# A Helical Minibinder on Limonene-1,2-Epoxide Hydrolase, Residue by Residue

The target is limonene-1,2-epoxide hydrolase from Actinomycetota.

Target sequence: MNAESVVNQFFTAVERINIDEAVTYLADDVSYENMPVQPVRGKDEVRNLMSAFLAASTEVEWRVLRQHYVDNVVFNERLDRFKMNGGWLELPVAGVFEINEAGKISLWRDYFDMGTYMDQLTSLMQGE

Starting binder sequence: SLSEYEKEQIEEMKRIAKSLRKLLKEMVKNKNFNKEKLKIAIVAYFMLLQYVKSNDVDDEEFLDILEDIEKYLDIIKENQ

Folding the sequences together gives this model.
Amino acid sequence: MNAESVVNQFFTAVERINIDEAVTYLADDVSYENMPVQPVRGKDEVRNLMSAFLAASTEVEWRVLRQHYVDNVVFNERLDRFKMNGGWLELPVAGVFEINEAGKISLWRDYFDMGTYMDQLTSLMQGE
Amino acid sequence: SLSEYEKEQIEEMKRIAKSLRKLLKEMVKNKNFNKEKLKIAIVAYFMLLQYVKSNDVDDEEFLDILEDIEKYLDIIKENQ
Repeated sequence: MNAESVVNQFFTAVERINIDEAVTYLADDVSYENMPVQPVRGKDEVRNLMSAFLAASTEVEWRVLRQHYVDNVVFNERLDRFKMNGGWLELPVAGVFEINEAGKISLWRDYFDMGTYMDQLTSLMQGE
Repeated sequence: SLSEYEKEQIEEMKRIAKSLRKLLKEMVKNKNFNKEKLKIAIVAYFMLLQYVKSNDVDDEEFLDILEDIEKYLDIIKENQ
């Protein structure tokens, strides 16, 4: 199984909002790095964070626009889409993933604009 | 500079925090205790707390806004 396939399967589990399955692709010592905030380390800590940021979502689509890999490192450009309160939050993300020798994600690093994310969250609260 | 850039980012997050506080205040005022909006507000509040912690933000106005947001969230939760 190549590194790209592991990342693709992880995204599929996230898009199903199946956190139990999603975390099976993570190393026990995974580093999750959201690059405006402090890194989170460890599979259980990442599970908790994923539960928090998906809690308001009824549908998830992490649309991969471009993806490439070299050896065990995967790079992608995505539009991460979350359906909340009847509307969609759409967040451009650049991601870097490292896959360890056990075939698990040991680094999940996302780069995104915090202001864009937060503005869309508050906009989804507006209205009826 | 990075210092100026960091100041601009803090001001941007503070403006967003003010917008969230206003939205929550309106929800309380109008007795609009919608669960879906509450879920979004909790995610937004969590992200603002993580931002403040990660960047060692010590702006008193910003921290006061976050206290207000927490109080409004408590009111909304109690009235579901």

The structures and binding effects described here were all computed from structure-based models; none was measured in the laboratory.

## The two ends of helix 2

Step 1 made the edit Glu36Asn, near the start of the binder's helix 2. Predicted affinity increased greatly, and the edit was carried forward into a new parent. Glu36 had packed against the target's Asn85, in a loop, and Asn36 kept that contact. The binder's Ile16, over on helix 1, lost its packing on the target's Gly115. A plausible reading is that a neutral amide suits the polar, uncharged Asn85 better than a full negative charge does.

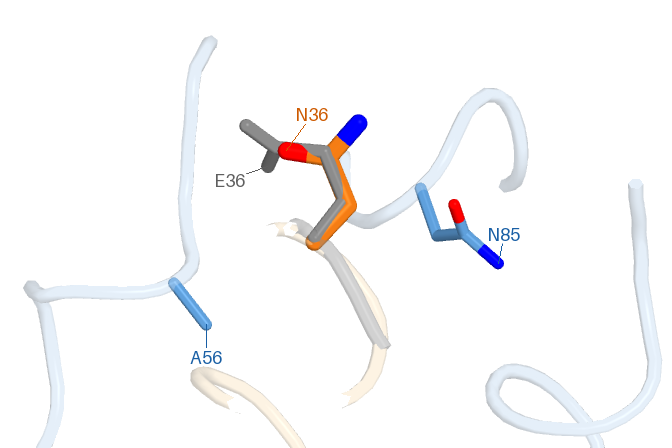
Close-up of Glu36Asn, with the old side chain in gray, the new one in orange and the target's Ala56 and Asn85 in blue. Only one of the repeated predictions is pictured each time, with dashes for its possible hydrogen bonds; the text follows the consensus of the predictions, so the two can differ.

Step 2 made the edit Lys53Gly, towards the far end of helix 2. The design was a better predicted binder than its parent, by a clear margin, so glycine was kept and the parent changed again. Lys53 had made no steady contact with the target, and Gly53 made none either. The contacts therefore leave this gain unexplained. It is a little surprising, since glycine usually makes a helix more flexible.

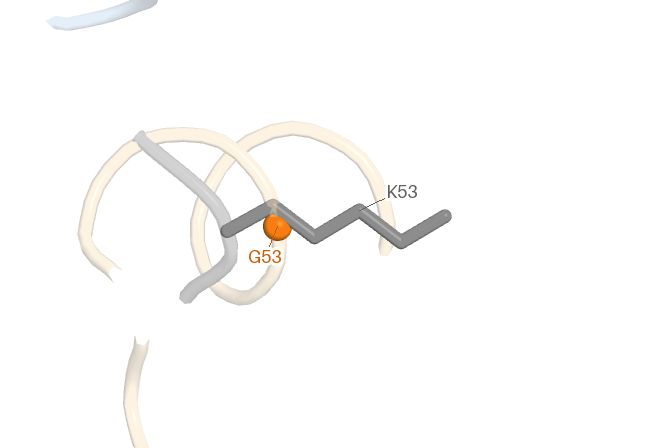
Close-up of Lys53Gly, where no target residue is close enough to be drawn.

Step 3 made the edit Lys37Tyr, one residue after the Asn36 now in the parent. It was predicted to be strongly deleterious, and the parent stayed as it was. The Lys37 side chain had hydrogen-bonded to the backbone of two target residues, Met125 and Gly127, while also packing on Met125. Tyr37 kept the bond to Gly127 and the packing on Met125, and added packing on Asn85, but the bond to the Met125 backbone was gone. Losing that bond may have cost more than the extra aromatic surface returned.

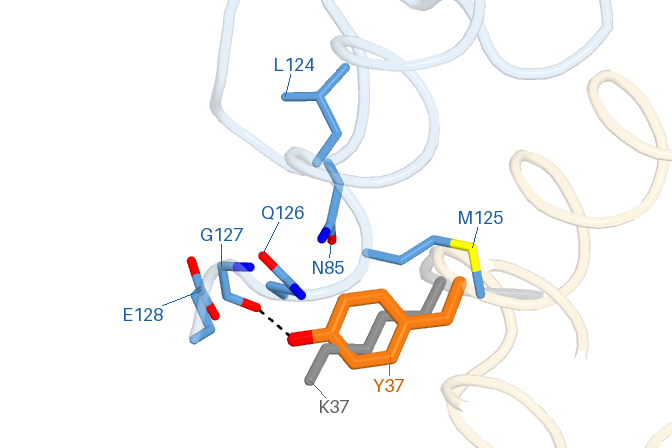
Close-up of Lys37Tyr, with the target's Asn85, Leu124, Met125, Gln126, Gly127 and Glu128.

## From Asp119 to Pro36

Step 4 made the edit Glu12Gln, on helix 1. Predicted binding was essentially unchanged, and the parent kept its glutamate. Glu12 sat close to the target's Asp119, two negative charges side by side. Gln12 removed that clash of charge but made only light contact with Asp119 and Gly115. The likely inference is that the repulsion had been costing little, perhaps because both acids could remain in water.

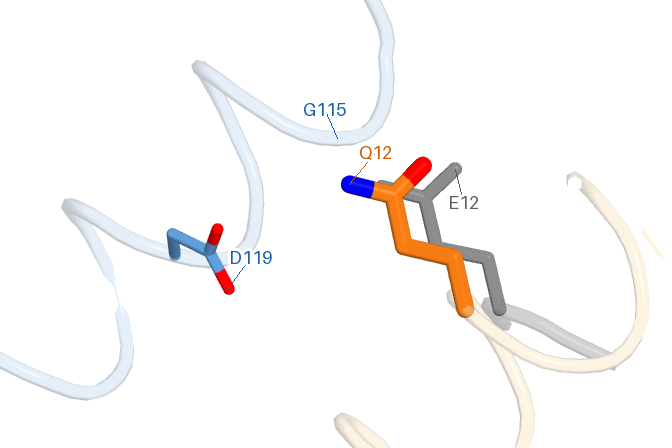
Close-up of Glu12Gln, with the target's Gly115 and Asp119.

Step 5 made the edit Phe46Trp, in the middle of helix 2. The exchange was predicted to be neutral, and phenylalanine stayed in the parent. Phe46 packed on the target's Leu49, a helix residue, and Trp46 did the same. One aromatic ring system had replaced another against the same hydrophobic partner, which fits the lack of any real change.

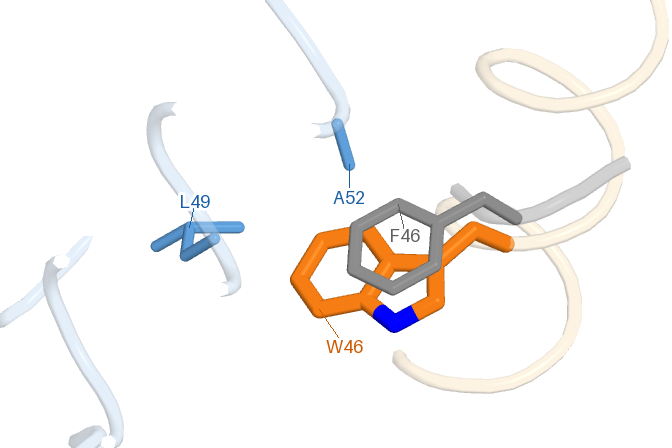
Close-up of Phe46Trp, with the target's Leu49 and Ala52.

Step 6 made the edit Tyr51Arg, further along helix 2. The modelled interface deteriorated badly, and the edit was dropped. Tyr51 had packed its ring on the target's Pro36, in a loop. With Arg51 the model gave no reliable placement of the binder, so its new contacts cannot be read. A likely contributor is the loss of an aromatic surface that suited proline, with a charged, flexible chain in its place.

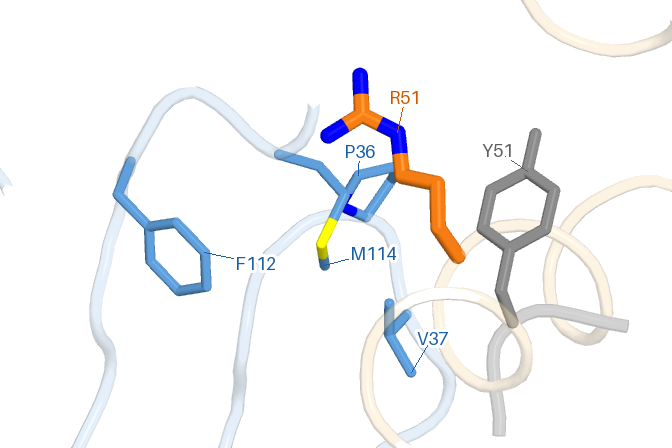
Close-up of Tyr51Arg, with the target's Pro36, Val37, Phe112 and Met114.

## Helix 1 beside Met125

Step 7 made the edit Leu20Ile, on helix 1. Predicted affinity decreased sharply, and leucine was retained. Leu20 packed on the target's Met125, and so did Ile20. The two side chains have the same atoms and similar hydrophobicity, so the listed contact does not account for the loss. The remaining difference is shape: isoleucine branches closer to the backbone, and this spot may be sensitive to that.

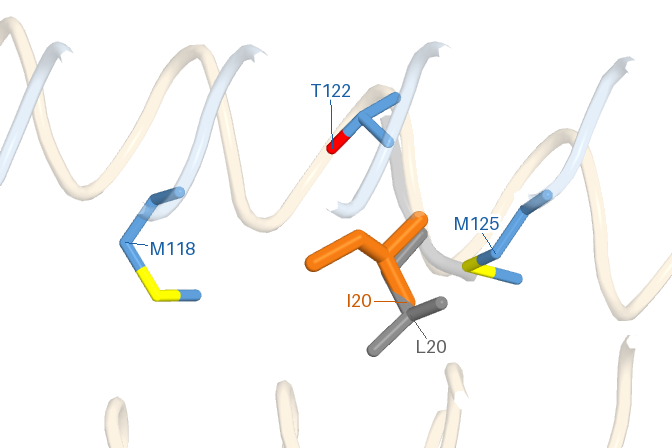
Close-up of Leu20Ile, with the target's Met118, Thr122 and Met125.

Step 8 made the edit Met27Ile, near the end of helix 1. This too was a much poorer predicted binder, and the parent did not change. Met27 had only grazed the target's Met125, and Ile27 made the same slight contact. Nothing in the contacts explains so large a fall. The cause could lie within the binder itself, but contacts with the target cannot show that.

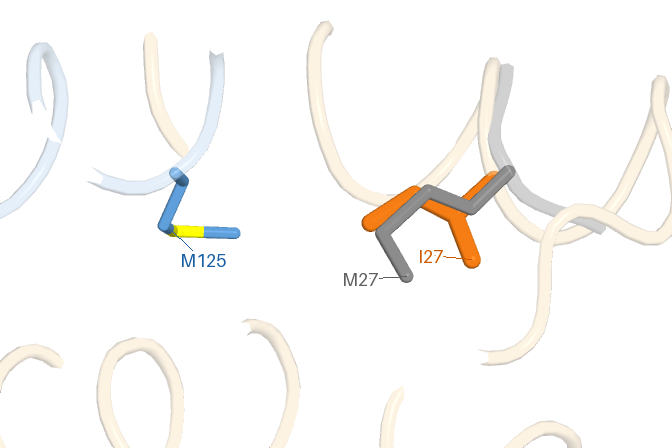
Close-up of Met27Ile, with the target's Met125.

## Helix 2, from its far end to its middle

Step 9 made the edit Asn55Glu, just past the Ser54 that bonds to the target's Gln38 backbone. Predicted binding was greatly reduced, and asparagine stayed. Asn55 had made a faint contact with the target's Pro36, and Glu55 made no steady contact at all. So slight a touch seems too little to explain the size of the drop, and the reason remains open.

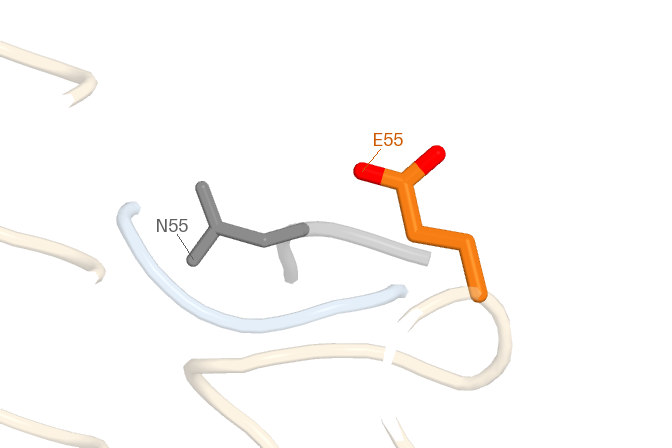
Close-up of Asn55Glu, with the old binder laid onto the new pose and no target residue close enough to be drawn.

Step 10 made the edit Ile40Leu, in the central stretch of helix 2. The result was predicted to be severely deleterious, and the parent kept isoleucine. Ile40 had packed on four hydrophobic target residues at once: Met84, Leu121, Leu124 and Met125. With Leu40 the binder was no longer placed with confidence, so the new contacts are unknown. Since leucine matches isoleucine in size and hydrophobicity, the inference is that this crowded pocket depends on side-chain shape.

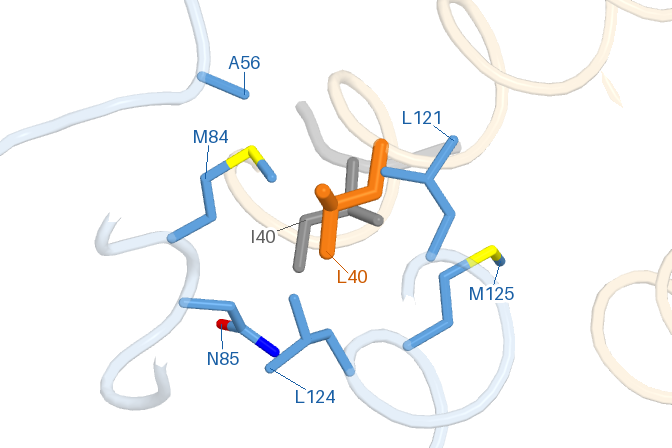
Close-up of Ile40Leu, with the target's Ala56, Met84, Asn85, Leu121, Leu124 and Met125.

## Helix 1 across Met118, Thr122 and Met125

Step 11 made the edit Ile16Trp, on the helix 1 face that meets the target's Gly115 and Met118. Predicted affinity fell steeply, and the edit was rejected. Ile16 had packed on both of those residues. Trp16 held on to Met118 and gained Asp119, but lost Gly115, and the binder's Glu12 was no longer close to Asp119. Tryptophan is much larger than isoleucine, and its bulk may have been hard to fit here.

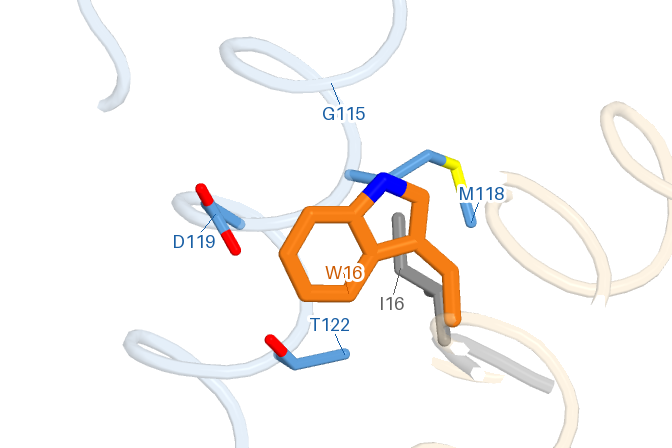
Close-up of Ile16Trp, with the target's Gly115, Met118, Asp119 and Thr122.

Step 12 made the edit Leu23Thr, two helical turns further on. The modelled interface was far poorer, and leucine remained. Leu23 had packed on the target's Thr122, Met125 and Gln126. Thr23 still packed on the first two and formed a hydrogen bond with Gln126. Elsewhere, the binder's Lys37 lost its bond to the Met125 backbone and Ala41 lost its packing on Met125. Threonine is smaller and more polar, so one new hydrogen bond probably did not repay the lost hydrophobic surface.

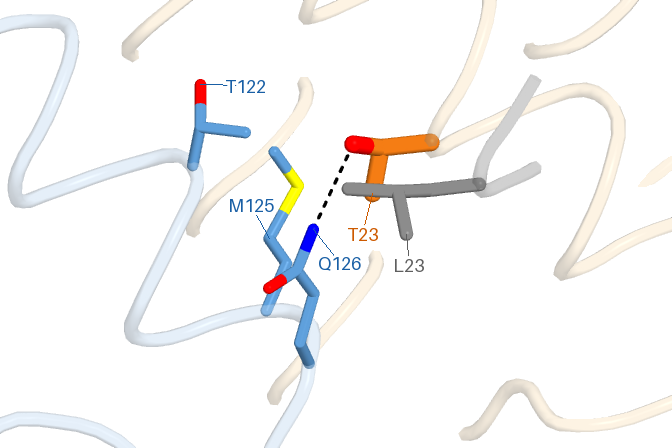
Close-up of Leu23Thr, with the target's Thr122, Met125 and Gln126.

Step 13 made the edit Leu20Trp, returning to the position where isoleucine had been tried. It was a far poorer predicted binder than the parent, which again kept leucine. Trp20 packed on the target's Leu121 and Thr122 as well as Met125, and the binder's Lys37 gained a salt bridge with the target's Glu128. Against that, Ile16 lost Met118, Ala41 lost Met125, and Glu12 was no longer close to Asp119. More contact at one position came with less at its neighbors, as might be expected if the larger side chain disturbed the fit.

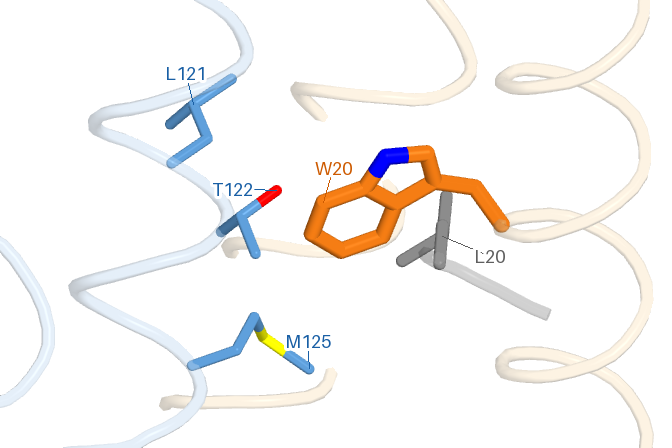
Close-up of Leu20Trp, with the target's Leu121, Thr122 and Met125.

## Polar and aromatic positions on both helices

Step 14 made the edit Lys37Ser, at the position where tyrosine had been tested. Predicted binding was again much reduced, and lysine stayed. Ser37 kept the hydrogen bond to the backbone of the target's Met125 but lost the one to Gly127, along with the packing on Met125. Tyrosine had kept the opposite bond. Each replacement held one of the two bonds, and neither was predicted to do well, which suggests that lysine's value lies in reaching both.

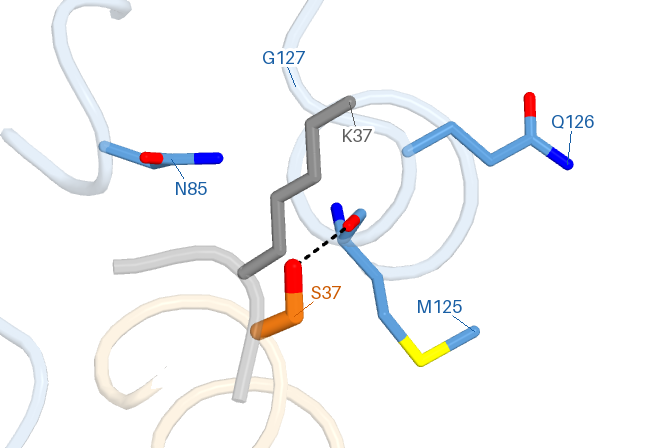
Close-up of Lys37Ser, with the target's Asn85, Met125, Gln126 and Gly127.

Step 15 made the edit Glu12Lys, a reversal of charge beside the target's Asp119. Predicted affinity dropped by a large amount, and glutamate was kept. On paper the contacts improved: Lys12 packed on Gly115 and formed a salt bridge with Asp119, where Glu12 had faced a like charge. The contacts therefore do not explain the result. They do show that an added salt bridge is no guarantee of a better prediction.

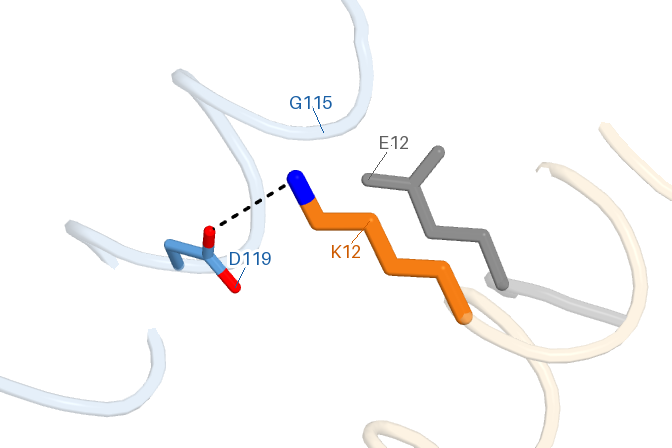
Close-up of Glu12Lys, with the target's Gly115 and Asp119.

Step 16 made the edit Phe46Glu, where tryptophan had been tried before. This was predicted to be highly beneficial, and the design became the new parent. Glu46 gave up the packing on the target's Leu49 and only brushed Ala52, while the binder's neighboring Val43 now packed on Ala52. One inference is that position 46 lies at a partly water-exposed edge, where a charged side chain is at ease and a large aromatic one is not needed.

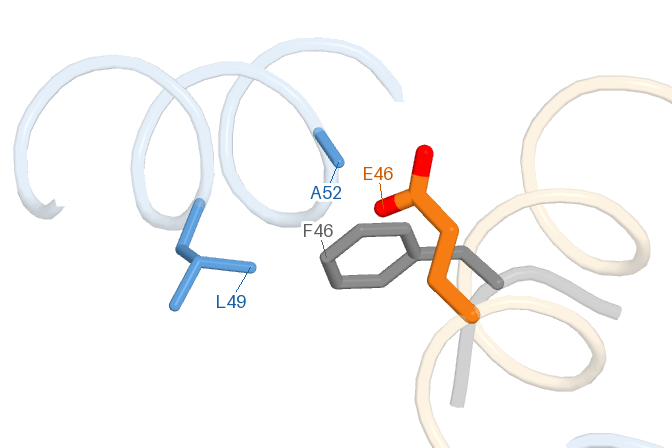
Close-up of Phe46Glu, with the target's Leu49 and Ala52.

Step 17 made the edit Lys29Asp, at the end of helix 1. Predicted binding stayed about the same, so the parent was left alone. Neither Lys29 nor Asp29 made a steady contact with the target. A change of charge away from the interface would be expected to matter little, which fits this result.

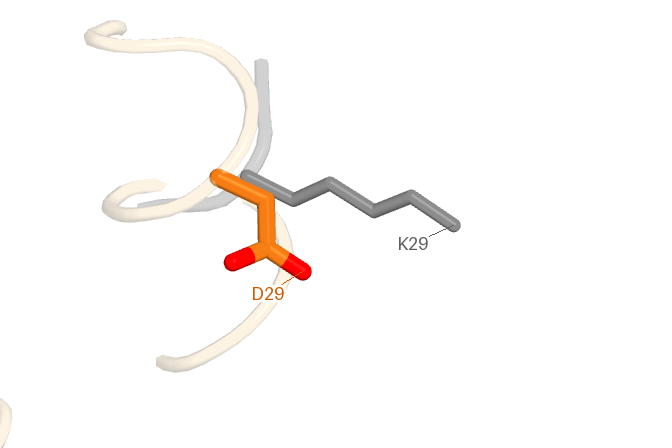
Close-up of Lys29Asp, where no target residue is close enough to be drawn.

## The final design

The best design overall was the one from step 16, carrying Glu36Asn, Lys53Gly and Phe46Glu. It was a far better predicted binder than the starting design.

Final binder sequence: SLSEYEKEQIEEMKRIAKSLRKLLKEMVKNKNFNKNKLKIAIVAYEMLLQYVGSNDVDDEEFLDILEDIEKYLDIIKENQ

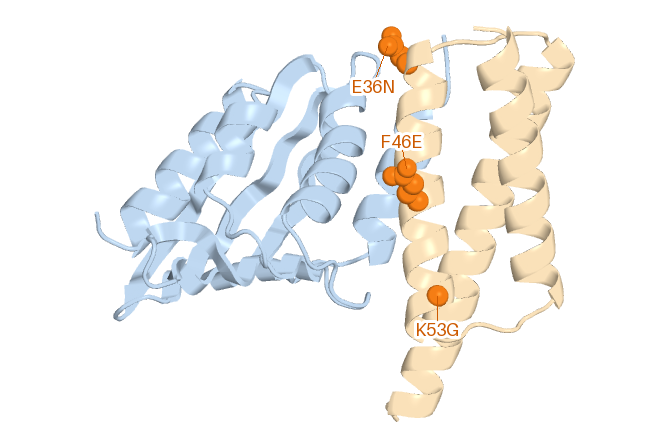
The whole final complex, with the target in pale blue, the binder in pale orange and the side chains that differ from the start as orange spheres.

## What this target wants from a binder

The predictions favor a hydrophobic core built around the target's Met125, with Leu121, Leu124 and Thr122 beside it. Binder positions 20, 23 and 40 carry it, and they favored leucine, leucine and isoleucine. Close relatives fared far worse at 20 and 40, so shape seems to matter as well as hydrophobicity. At 16, isoleucine was favored over tryptophan.

Position 37 favors a long side chain that can bond to the backbone of both Met125 and Gly127; lysine did so, while tyrosine and serine each lost one bond. Position 51 favors tyrosine over arginine, next to Pro36 or, in the final model, Met114.

At the edges, polar side chains can serve well. Asparagine was favored over glutamate at 36, facing Asn85, and glutamate over either aromatic residue at 46. Position 12 accepted glutamate or glutamine but not lysine, despite the nearby Asp119.

The predictions advise against forcing tryptophan into the helix 1 face, and against judging an edit by its new contacts alone. The effects at 27, 53 and 55 remain unexplained, so they are better treated as observations about this binder than as general rules.